The target is an antibiotic biosynthesis monooxygenase from Acetobacteraceae.

Target sequence: MFTIVRKFRLTRGAAEEVARRVQEGFVPLLRELPGFRGYYLFDGGPDVLVSIRIFDTADEALASNETAANWIRDNILEFVKGMPEVMAGDVLVTASSLP

Starting antibody Fv, with each chain numbered sequentially: VH: EVQLVQSGAEVKKPGASVKVSCKASGYKSTITYVYWVRQAPGQGLEWIGEIYPGSGTTNFNEKFKSRATLTVDTSTSTAYLELSSLRSEDTAVYYCARGLWFKYWGQGTLVTVSS VL: DIQMTQSPSSLSASVGDRVTITCKASQNVETGLAWFQQKPGKAPKGLIRSASTLQSGVPSRFSGSGSGTDFTLTISSLQPEDFATYYCQQLEDDTITFGQGTKVEIK

Here is the predicted structure of the unmutated complex.
């Protein structure tokens, strides 16, 4: 499995609206992608959101970047300040205890 | 429907403190700011400061920084502005606001400071 | 702090008039500017965000323009409910500042 992490800096007060648009518009697109395993978007502090995308393979994860870039441009670019910070890599350890 | 309901009018003497509350109903976000703005009689709007409920991080207009305290009780969705060392020029209507681009406003709280 | 200067401070106009209000920032605020309407005894109401984007439910006779330091609010055909005080607001930097307001009165 492979993960892509992006840290977004946003315009003042935009985090709630961005999260709503991601839930309603982006998540459905991700579910259609080959190898998609999971997505998390979490509160990184004032005007910061952090996204985590998880795929079966590195190729599938990296291929998802075009889908993400297009969706961001068309739906939330007005709220994004500067370039997102990006980390990506192989998942070395997995664990879950969800009920 | 989102509503911001503020505490009632206050009359204070110079040197006292006041604490204004702002309760959100239909809105429990921890990732949107609570803003505080005041308006003296016949005057314009003046930003006091803001608080990010998720972390409690605050930012202030420098004019108020030494006298203003912002807090949030997330369990009750209530924000508070406390302003100390009151002066007659602090007489104003105090507003809370929330949401992207100040979408939601409270009804205002009149604070009168007179000797 | 970034100073916001509105012009004019007040104006008189008739129903149907085109009204233009300007706002000048002391520093570049890019498009981090909003416009608000306030009626006596009421809280302000948002009209324009990001310099030119109309807020939901605001009539199309309202429009905003500009970027950087010079901004304009236009009411293309003034209606009776538009007699109010208008404020610009910058929220580009760590502080938030309002213009001093422009009162629009019936002639």
């Amino acid at each position: 499995m492979f993960t892509i992490v992006r840290k977004f800096r946003l315009t003042r007060g935009a985090a709630e609206e961005v999260a709503r648009r991601v839930q309603e518009g982006f998540v459905p697109l991700l579910r259609e992608l080959p190898g998609f395993r999971g997505y998390y978007l979490f509160d990184g502090g004032p005007d910061v959101l952090v996204s985590i995308r998880i795929f079966d393979t590195a190729d599938e994860a990296l291929a998802s970047n075009e889908t993400a870039a297009n969706w961001i441009r068309d739906n939330i670019l007005e709220f994004v300040k500067g370039m997102p910070e990006v980390m990506a890599g192989d998942v070395l350890v997995t664990a879950s205890s969800l009920p | 429907e989102v509503q911001l309901v503020q505490s009632g009018a206050e009359v204070k003497k110079p040197g006292a403190s006041v604490k204004v509350s702002c309760k959100a109903s239909g809105y429990k976000s921890t990732i949107t700011y609570v803003y505080w703005v005041r308006q003296a009689p016949g005057q314009g709007l003046e930003w006091i400061g803001e608080i990010y409920p998720g972390s409690g991080t605050t930012n202030f207009n420098e004019k108020f920084k030494s006298r203003a305290t912002l807090t949030v009780d997330t369990s009750t969705s209530t924000a508070y502005l406390e302003l100390s060392s009151l002066r007659s020029e602090d007489t104003a209507v105090y507003y809370c606001a929330r949401g992207l681009w100040f979408k939601y406003w409270g009804q205002g709280t009149l604070v009168t400071v007179s000797s | 702090d970034i100073q916001m200067t509105q012009s004019p401070s007040s104006l008189s106009a008739s129903v149907g008039d085109r009204v233009t209000i300007t706002c000048k920032a002391s520093q570049n605020v890019e498009t981090g500017l909003a416009w608000f309407q306030q009626k006596p005894g009421k809280a302000p109401k948002g009209l324009i965000r990001s310099a030119s984007t109309l807020q939901s439910g605001v009539p199309s006779r309202f429009s905003g323009s500009g970027s950087g330091t010079d901004f304009t609010l236009t009411i293309s055909s003034l209606q009776p409910e538009d007699f109010a005080t208008y404020y610009c607001q910058q929220l580009e930097d760590d502080t938030i500042t309002f213009g001093q307001g422009t009162k629009v009165e019936i002639k």

All structures and binding effects described here come from computation, and none is an experimental finding.

Step 1. What happens when heavy-chain Tyr27Asn and Tyr52Asn are made together? Tyr27, in CDR-H1, packs against and hydrogen-bonds to target Glu16. Tyr52, in CDR-H2, lies across target Asp43, Gly45 and Pro46, with hydrogen bonds to Asp43 and the Gly45 backbone.

Prediction: The variant is expected to be a much weaker binder, and the starting design remains the parent sequence. No reliable binding arrangement emerges. Asparagine can hydrogen-bond, but probably lacks the reach and broad surface these rings supply.

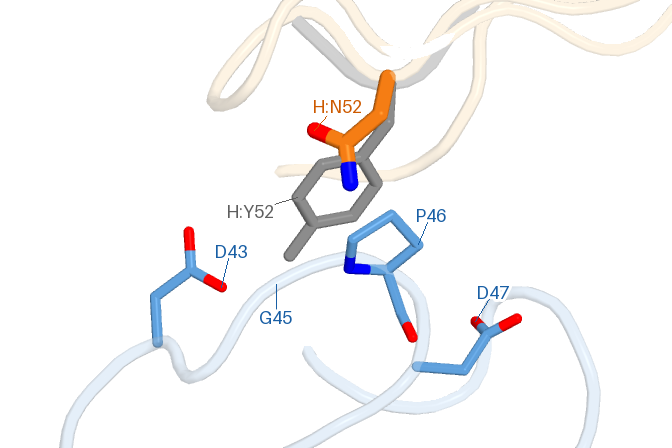
Heavy-chain Tyr52Asn laid onto the parent's pose near target Asp43, Gly45, Pro46 and Asp47, with the old side chain gray, the new one orange and target residues blue. In every panel, a dashed line is a polar contact in that particular model; the text follows the consensus of the predictions, so the two can differ.

Step 2. How does heavy-chain Tyr27Lys fare alongside light-chain Ile96Glu? Tyr27 contacts Glu16 on a target helix, while Ile96, in CDR-L3, rests against Arg12 in a target loop.

Prediction: The pair is computed to be unfavorable and is dropped. Glu96 forms a salt bridge with Arg12, but Lys27 finds no stable partner, and light-chain Asp94 loses its backbone hydrogen bond to Arg12. The new charge pair apparently cannot repay the lost packing and hydrogen bonding.

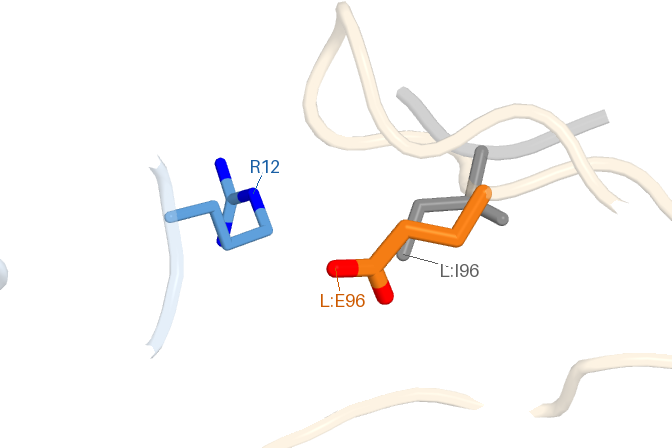
Light-chain Ile96Glu beside target Arg12.

Step 3. What follows from heavy-chain Tyr27Phe with Ser55Gly? The first mutation removes the hydroxyl from the ring that contacts target Glu16. The second removes a side chain that only grazes target Pro46.

Prediction: This variant is predicted to bind worse, so the parent sequence stays. Phe27 still packs against Glu16 but cannot hydrogen-bond to it, and another hydrogen bond to Glu16 passes from heavy-chain Ser29 to Thr32. Gly55 has no lasting contact. The missing hydroxyl may matter, although a more flexible CDR-H2 could also contribute.

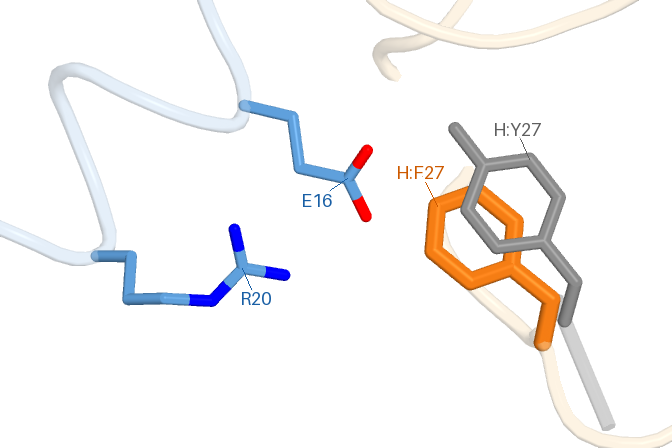
Heavy-chain Tyr27Phe near target Glu16 and Arg20.

Step 4. What does heavy-chain Ser55Thr do alone? It adds a methyl group to the serine that brushes target Pro46.

Prediction: Binding is expected to be about the same, and the mutation is not adopted. Thr55 lightly touches target Gly45 and Pro46, while light-chain Leu91 gains packing against target Arg12. Contacts this marginal seem to count for little.

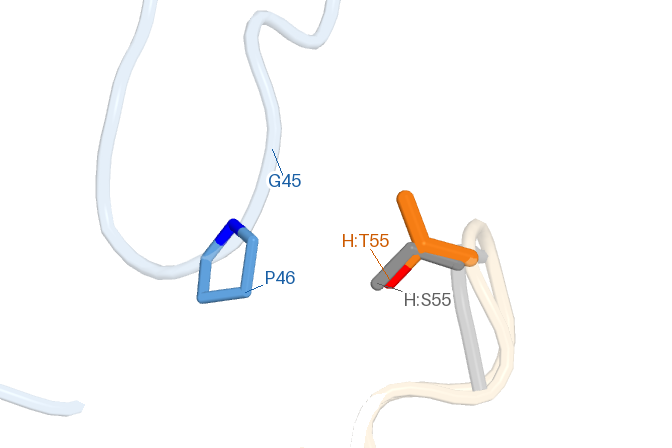
Heavy-chain Ser55Thr beside target Gly45 and Pro46.

Step 5. What if heavy-chain Ser55Thr is combined with Gly54Ser? Ser55 skims target Pro46, and Gly54 has no consistent contact with the target.

Prediction: The combination is expected to be a stronger binder and becomes the parent sequence. Ser54 hydrogen-bonds to Asp43 on a target strand, Thr55 stays peripheral, and heavy-chain Ser29 loses its hydrogen bond to target Glu16. Since Ser55Thr alone is neutral, the gain probably comes from Ser54, whose small hydroxyl side chain suits a nearby carboxylate.

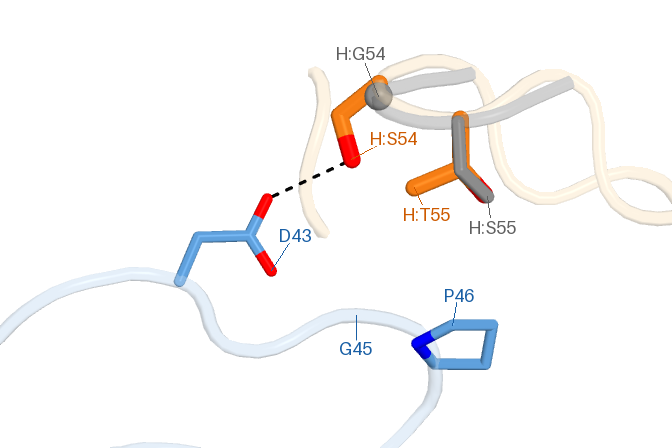
Heavy-chain Gly54Ser and Ser55Thr near target Asp43, Gly45 and Pro46.

Step 6. How do heavy-chain Ile31Thr and Tyr52Phe affect binding? Ile31 packs against target Ala15, Glu16 and Asp43, spanning helix and strand. Tyr52 covers target Gly45 and Pro46 and hydrogen-bonds to Asp43 and the Gly45 backbone.

Prediction: The mutations are computed to be unfavorable together and are discarded. Thr31 keeps Asp43 but loses the helix, while Phe52 keeps its packing without the hydrogen bonds. Either loss could explain the result.

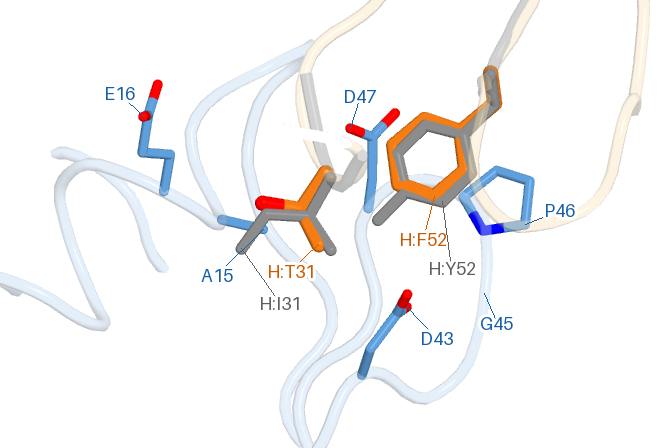
Heavy-chain Ile31Thr and Tyr52Phe among target Ala15, Glu16, Asp43, Gly45, Pro46 and Asp47.

Step 7. What is the effect of heavy-chain Tyr52Glu with light-chain Asp93Glu? Tyr52 sits on target Gly45 and Pro46 and hydrogen-bonds to Asp43 and Gly45. Asp93 uses its backbone to hydrogen-bond to target Arg12.

Prediction: The variant is predicted to bind far worse and is set aside. Its placement on the target is too uncertain to assign contacts. Plausibly, trading the ring for a carboxylate both removes packing and brings repulsion from target Asp43 and Asp47, though the light-chain mutation's share is unknown.

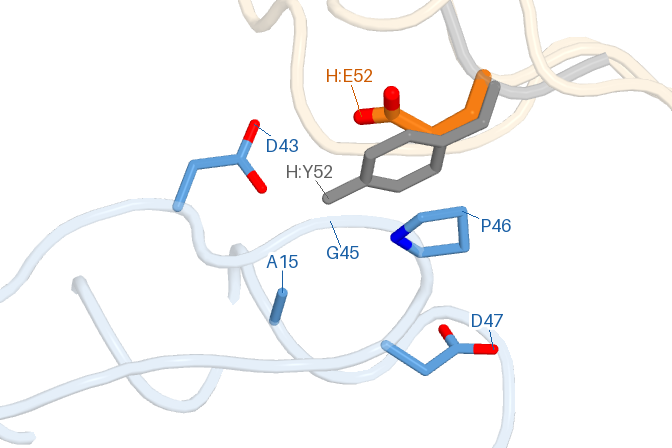
Heavy-chain Tyr52Glu with target Ala15, Asp43, Gly45, Pro46 and Asp47.

Step 8. How does CDR-L3 respond to light-chain Asp93Gly and Asp94Glu? Both aspartates hydrogen-bond to target Arg12 through their backbones.

Prediction: This pair is predicted to bind better, and both mutations enter the parent sequence. Gly93 and Glu94 keep those bonds, and the backbone of light-chain Leu91 now bonds to Arg12 too. Light-chain Arg49 also no longer sits close to the like charge of target Arg21. Glycine may let the loop fit around Arg12 more easily, but neither mutation is tested alone.

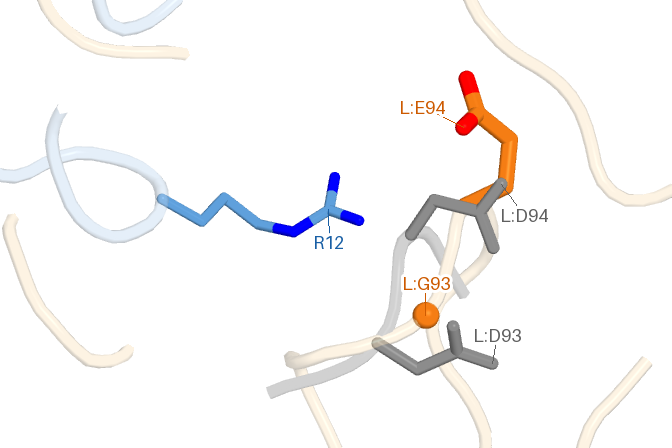
Light-chain Asp93Gly and Asp94Glu around target Arg12.

Step 9. What comes of light-chain Arg49Gln and Thr95Ile? Arg49, a framework residue, forms a salt bridge with target Glu78, and Thr95 has only a glancing contact with target Arg12.

Prediction: The pair is computed to be roughly neutral, leaving the parent sequence unchanged. Gln49 loses the salt bridge and Ile95 remains marginal. Heavy-chain Ser29 and Tyr35 stop packing against target Glu16 and Arg12, respectively. The salt bridge therefore seems dispensable, unless Ile95 offsets its loss.

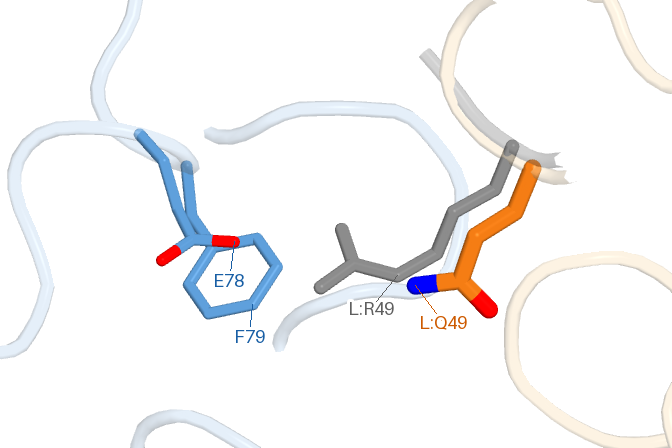
Light-chain Arg49Gln near target Glu78 and Phe79.

Step 10. What does heavy-chain Trp101Gly do? This bulky CDR-H3 residue makes no sustained contact with the target.

Prediction: The variant is expected to be a stronger binder and is carried forward. Gly101 makes no contact either. Light-chain Arg49 returns to the vicinity of target Arg21, and heavy-chain Ser29 loses its packing against target Glu16. These contacts do not explain the gain, which might come from a change in loop shape or freedom.

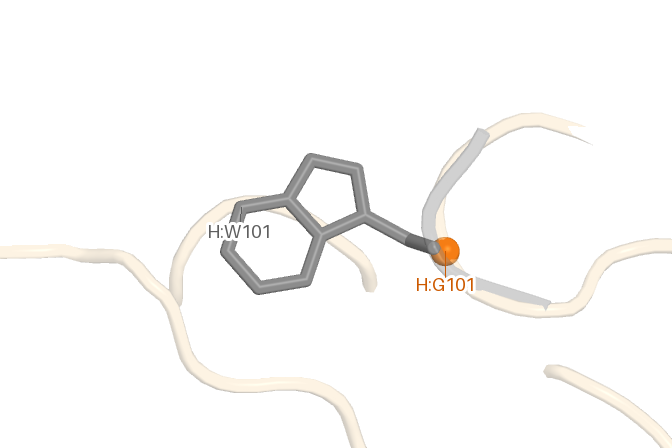
Heavy-chain Trp101Gly, with no target residue near enough to be drawn.

Step 11. How does heavy-chain Leu100Thr fare with light-chain Thr95Gln? Leu100, in CDR-H3, nestles against Ala14, Glu17 and Phe79 on the target's helices. Thr95 just brushes target Arg12.

Prediction: The pair is computed to be strongly unfavorable and is not kept. Thr100 hydrogen-bonds to the target Gly13 backbone but gives up leucine's packing. Gln95 has no stable contact, and light-chain Leu91 gains packing against Arg12. The likeliest cost is leaving a largely nonpolar patch uncovered, for which a hydrogen bond seems a poor substitute.

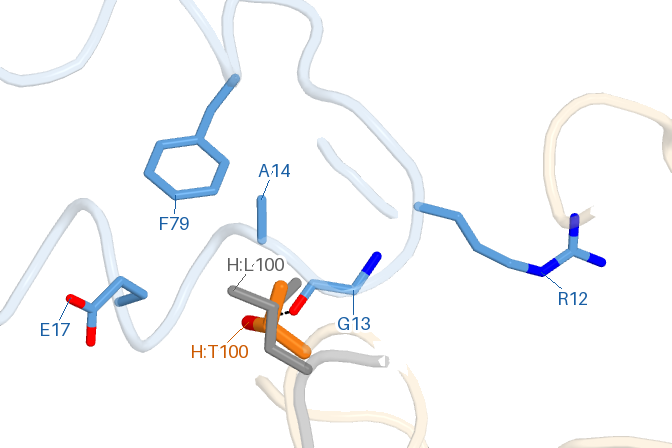
Heavy-chain Leu100Thr among target Arg12, Gly13, Ala14, Glu17 and Phe79.

Step 12. What happens with heavy-chain Tyr33Gly and light-chain Arg49Lys? Tyr33 packs against target Arg12, Gly13 and Asp47 and hydrogen-bonds to Asp47. Arg49 pairs with target Glu78 while lying near Arg21.

Prediction: Binding is predicted to be much worse, and the parent sequence stands. Neither new residue holds a target contact. Heavy-chain Thr32 picks up target Gly13, while heavy-chain Tyr52 turns to Asp47, losing its contacts with target Asp43 and its hydrogen bond to Gly45. Because step 9 tolerates losing Arg49, the gap left by Tyr33 is the more probable cause.

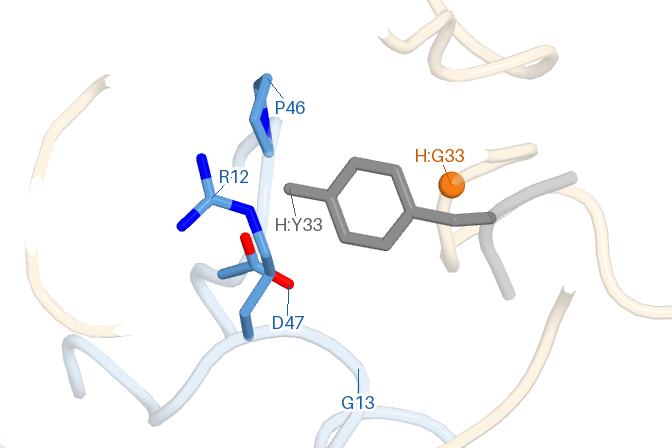
Heavy-chain Tyr33Gly near target Arg12, Gly13, Pro46 and Asp47.

Step 13. What results from heavy-chain Tyr52Ser with light-chain Gly93Glu? Tyr52 packs and hydrogen-bonds along the target's Asp43 to Pro46 stretch, and the Gly93 backbone bonds to target Arg12.

Prediction: This variant is expected to be a far weaker binder and is dropped. Ser52 scarcely reaches Asp43, whereas Glu93 preserves the backbone bond and light-chain Leu91 gains packing against Arg12. A hydroxyl without the ring appears insufficient at position 52, though losing glycine's flexibility may add to the cost.

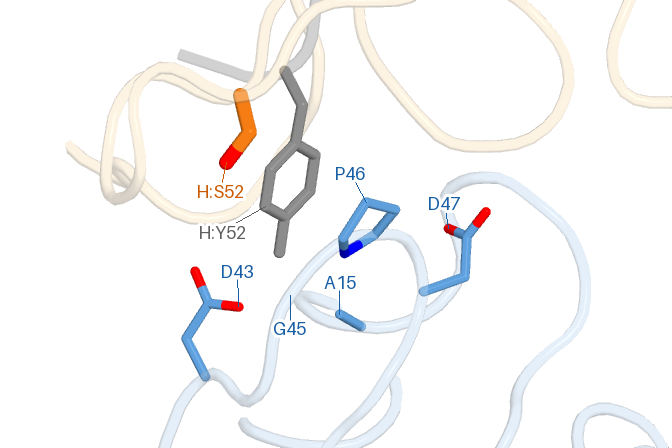
Heavy-chain Tyr52Ser with target Ala15, Asp43, Gly45, Pro46 and Asp47.

Step 14. What if heavy-chain Tyr27Ala and Ser29Tyr move a tyrosine along CDR-H1? Tyr27 packs against and hydrogen-bonds to target Glu16, which Ser29 touches only lightly.

Prediction: The swap is computed to be unfavorable and is not retained. Ala27 loses contact, Tyr29 packs against target Glu16 and Arg20, and heavy-chain Arg98 gains a salt bridge with Glu16. Even with these additions, the relocated ring does not seem to replace Tyr27.

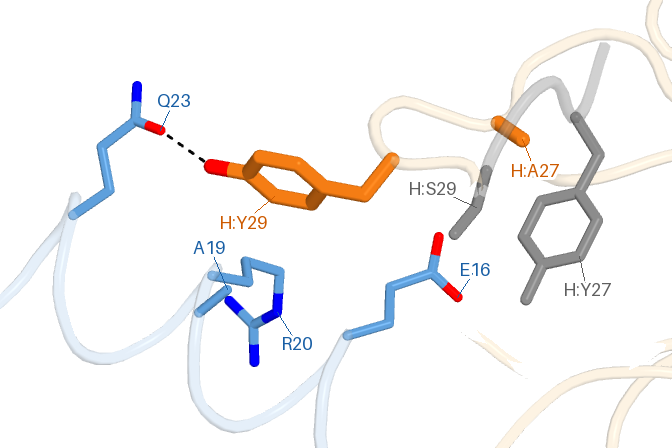
Heavy-chain Tyr27Ala and Ser29Tyr near target Glu16, Ala19, Arg20 and Gln23.

Step 15. How do heavy-chain Pro53Ile and light-chain Leu91Asp act together? Pro53, in CDR-H2, has no regular target contact, while the Leu91 backbone hydrogen-bonds to target Arg12.

Prediction: The variant is predicted to bind better and becomes the parent sequence. Asp91 keeps the backbone bond, and Ile53 stays out of contact. Heavy-chain Ser29 regains packing against target Glu16, while heavy-chain Tyr52 loses its contacts with target Asp43 and its hydrogen bond to Gly45. The contacts give no clear explanation. Extra negative charge near Arg12 could help, as could a reshaped CDR-H2.

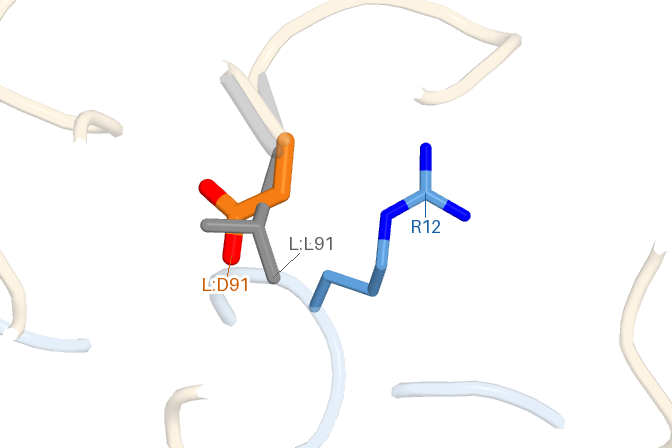
Light-chain Leu91Asp beside target Arg12.

Step 16. What follows from heavy-chain Tyr27Arg and Tyr52Thr? Tyr27 still packs against and hydrogen-bonds to target Glu16, while Tyr52 now only packs against target Gly45 and Pro46.

Prediction: The pair is computed to be highly unfavorable, so the parent sequence is kept. Arg27 ends up near target Arg20 instead of pairing with Glu16, and Thr52 merely grazes Pro46. Charge repulsion and lost aromatic packing probably both contribute.

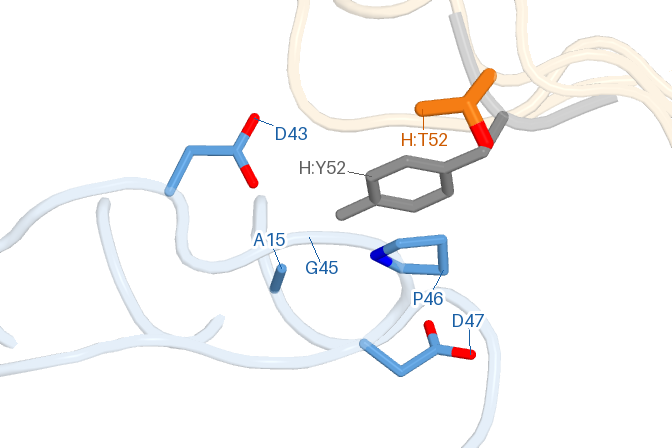
Heavy-chain Tyr52Thr with target Ala15, Asp43, Gly45, Pro46 and Asp47.

The best design is the one from step 15, which has a confidently modelled interface and is expected to be a much stronger binder than the starting antibody. It carries heavy-chain Pro53Ile, Gly54Ser, Ser55Thr and Trp101Gly, and light-chain Leu91Asp, Asp93Gly and Asp94Glu.

Final sequence: VH: EVQLVQSGAEVKKPGASVKVSCKASGYKSTITYVYWVRQAPGQGLEWIGEIYISTGTTNFNEKFKSRATLTVDTSTSTAYLELSSLRSEDTAVYYCARGLGFKYWGQGTLVTVSS VL: DIQMTQSPSSLSASVGDRVTITCKASQNVETGLAWFQQKPGKAPKGLIRSASTLQSGVPSRFSGSGSGTDFTLTISSLQPEDFATYYCQQDEGETITFGQGTKVEIK

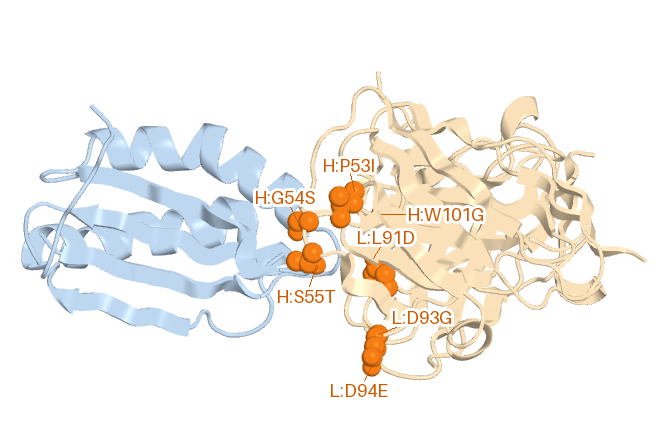
The final complex, with the target pale blue, the binder pale orange and side chains that differ from the start shown as orange spheres.

For this target, the predictions favor a binder that surrounds Arg12. Heavy-chain Glu50 supplies a salt bridge, heavy-chain Tyr33 and Tyr35 and light-chain Ile96 supply packing, and light-chain positions 91, 93 and 94 offer backbone hydrogen bonds, with Asp, Gly and Glu the preferred combination. Nearby, light-chain Glu92 pairs with target Lys81, although that contact is untested.

On the heavy chain, they favor tyrosine at 27 for target Glu16, at 33 for Arg12, Gly13 and Asp47, and at 52 for Gly45 and Pro46, where the ring seems more important than its hydrogen bonds. They also favor nonpolar Ile31 and Leu100 against the target's helices, a small hydrogen-bond donor at 54 for target Asp43, and glycine over tryptophan at 101. Heavy-chain 55 and light-chain 49 look more forgiving.

Most of this evidence comes from paired mutations, so individual roles remain inferences. The predictions disfavor shrinking the contacting tyrosines, replacing nonpolar packing residues with polar ones, and placing a positive charge at heavy-chain 27 or a negative one at heavy-chain 52. A new salt bridge or hydrogen bond is not expected to help much when it comes at the price of established packing.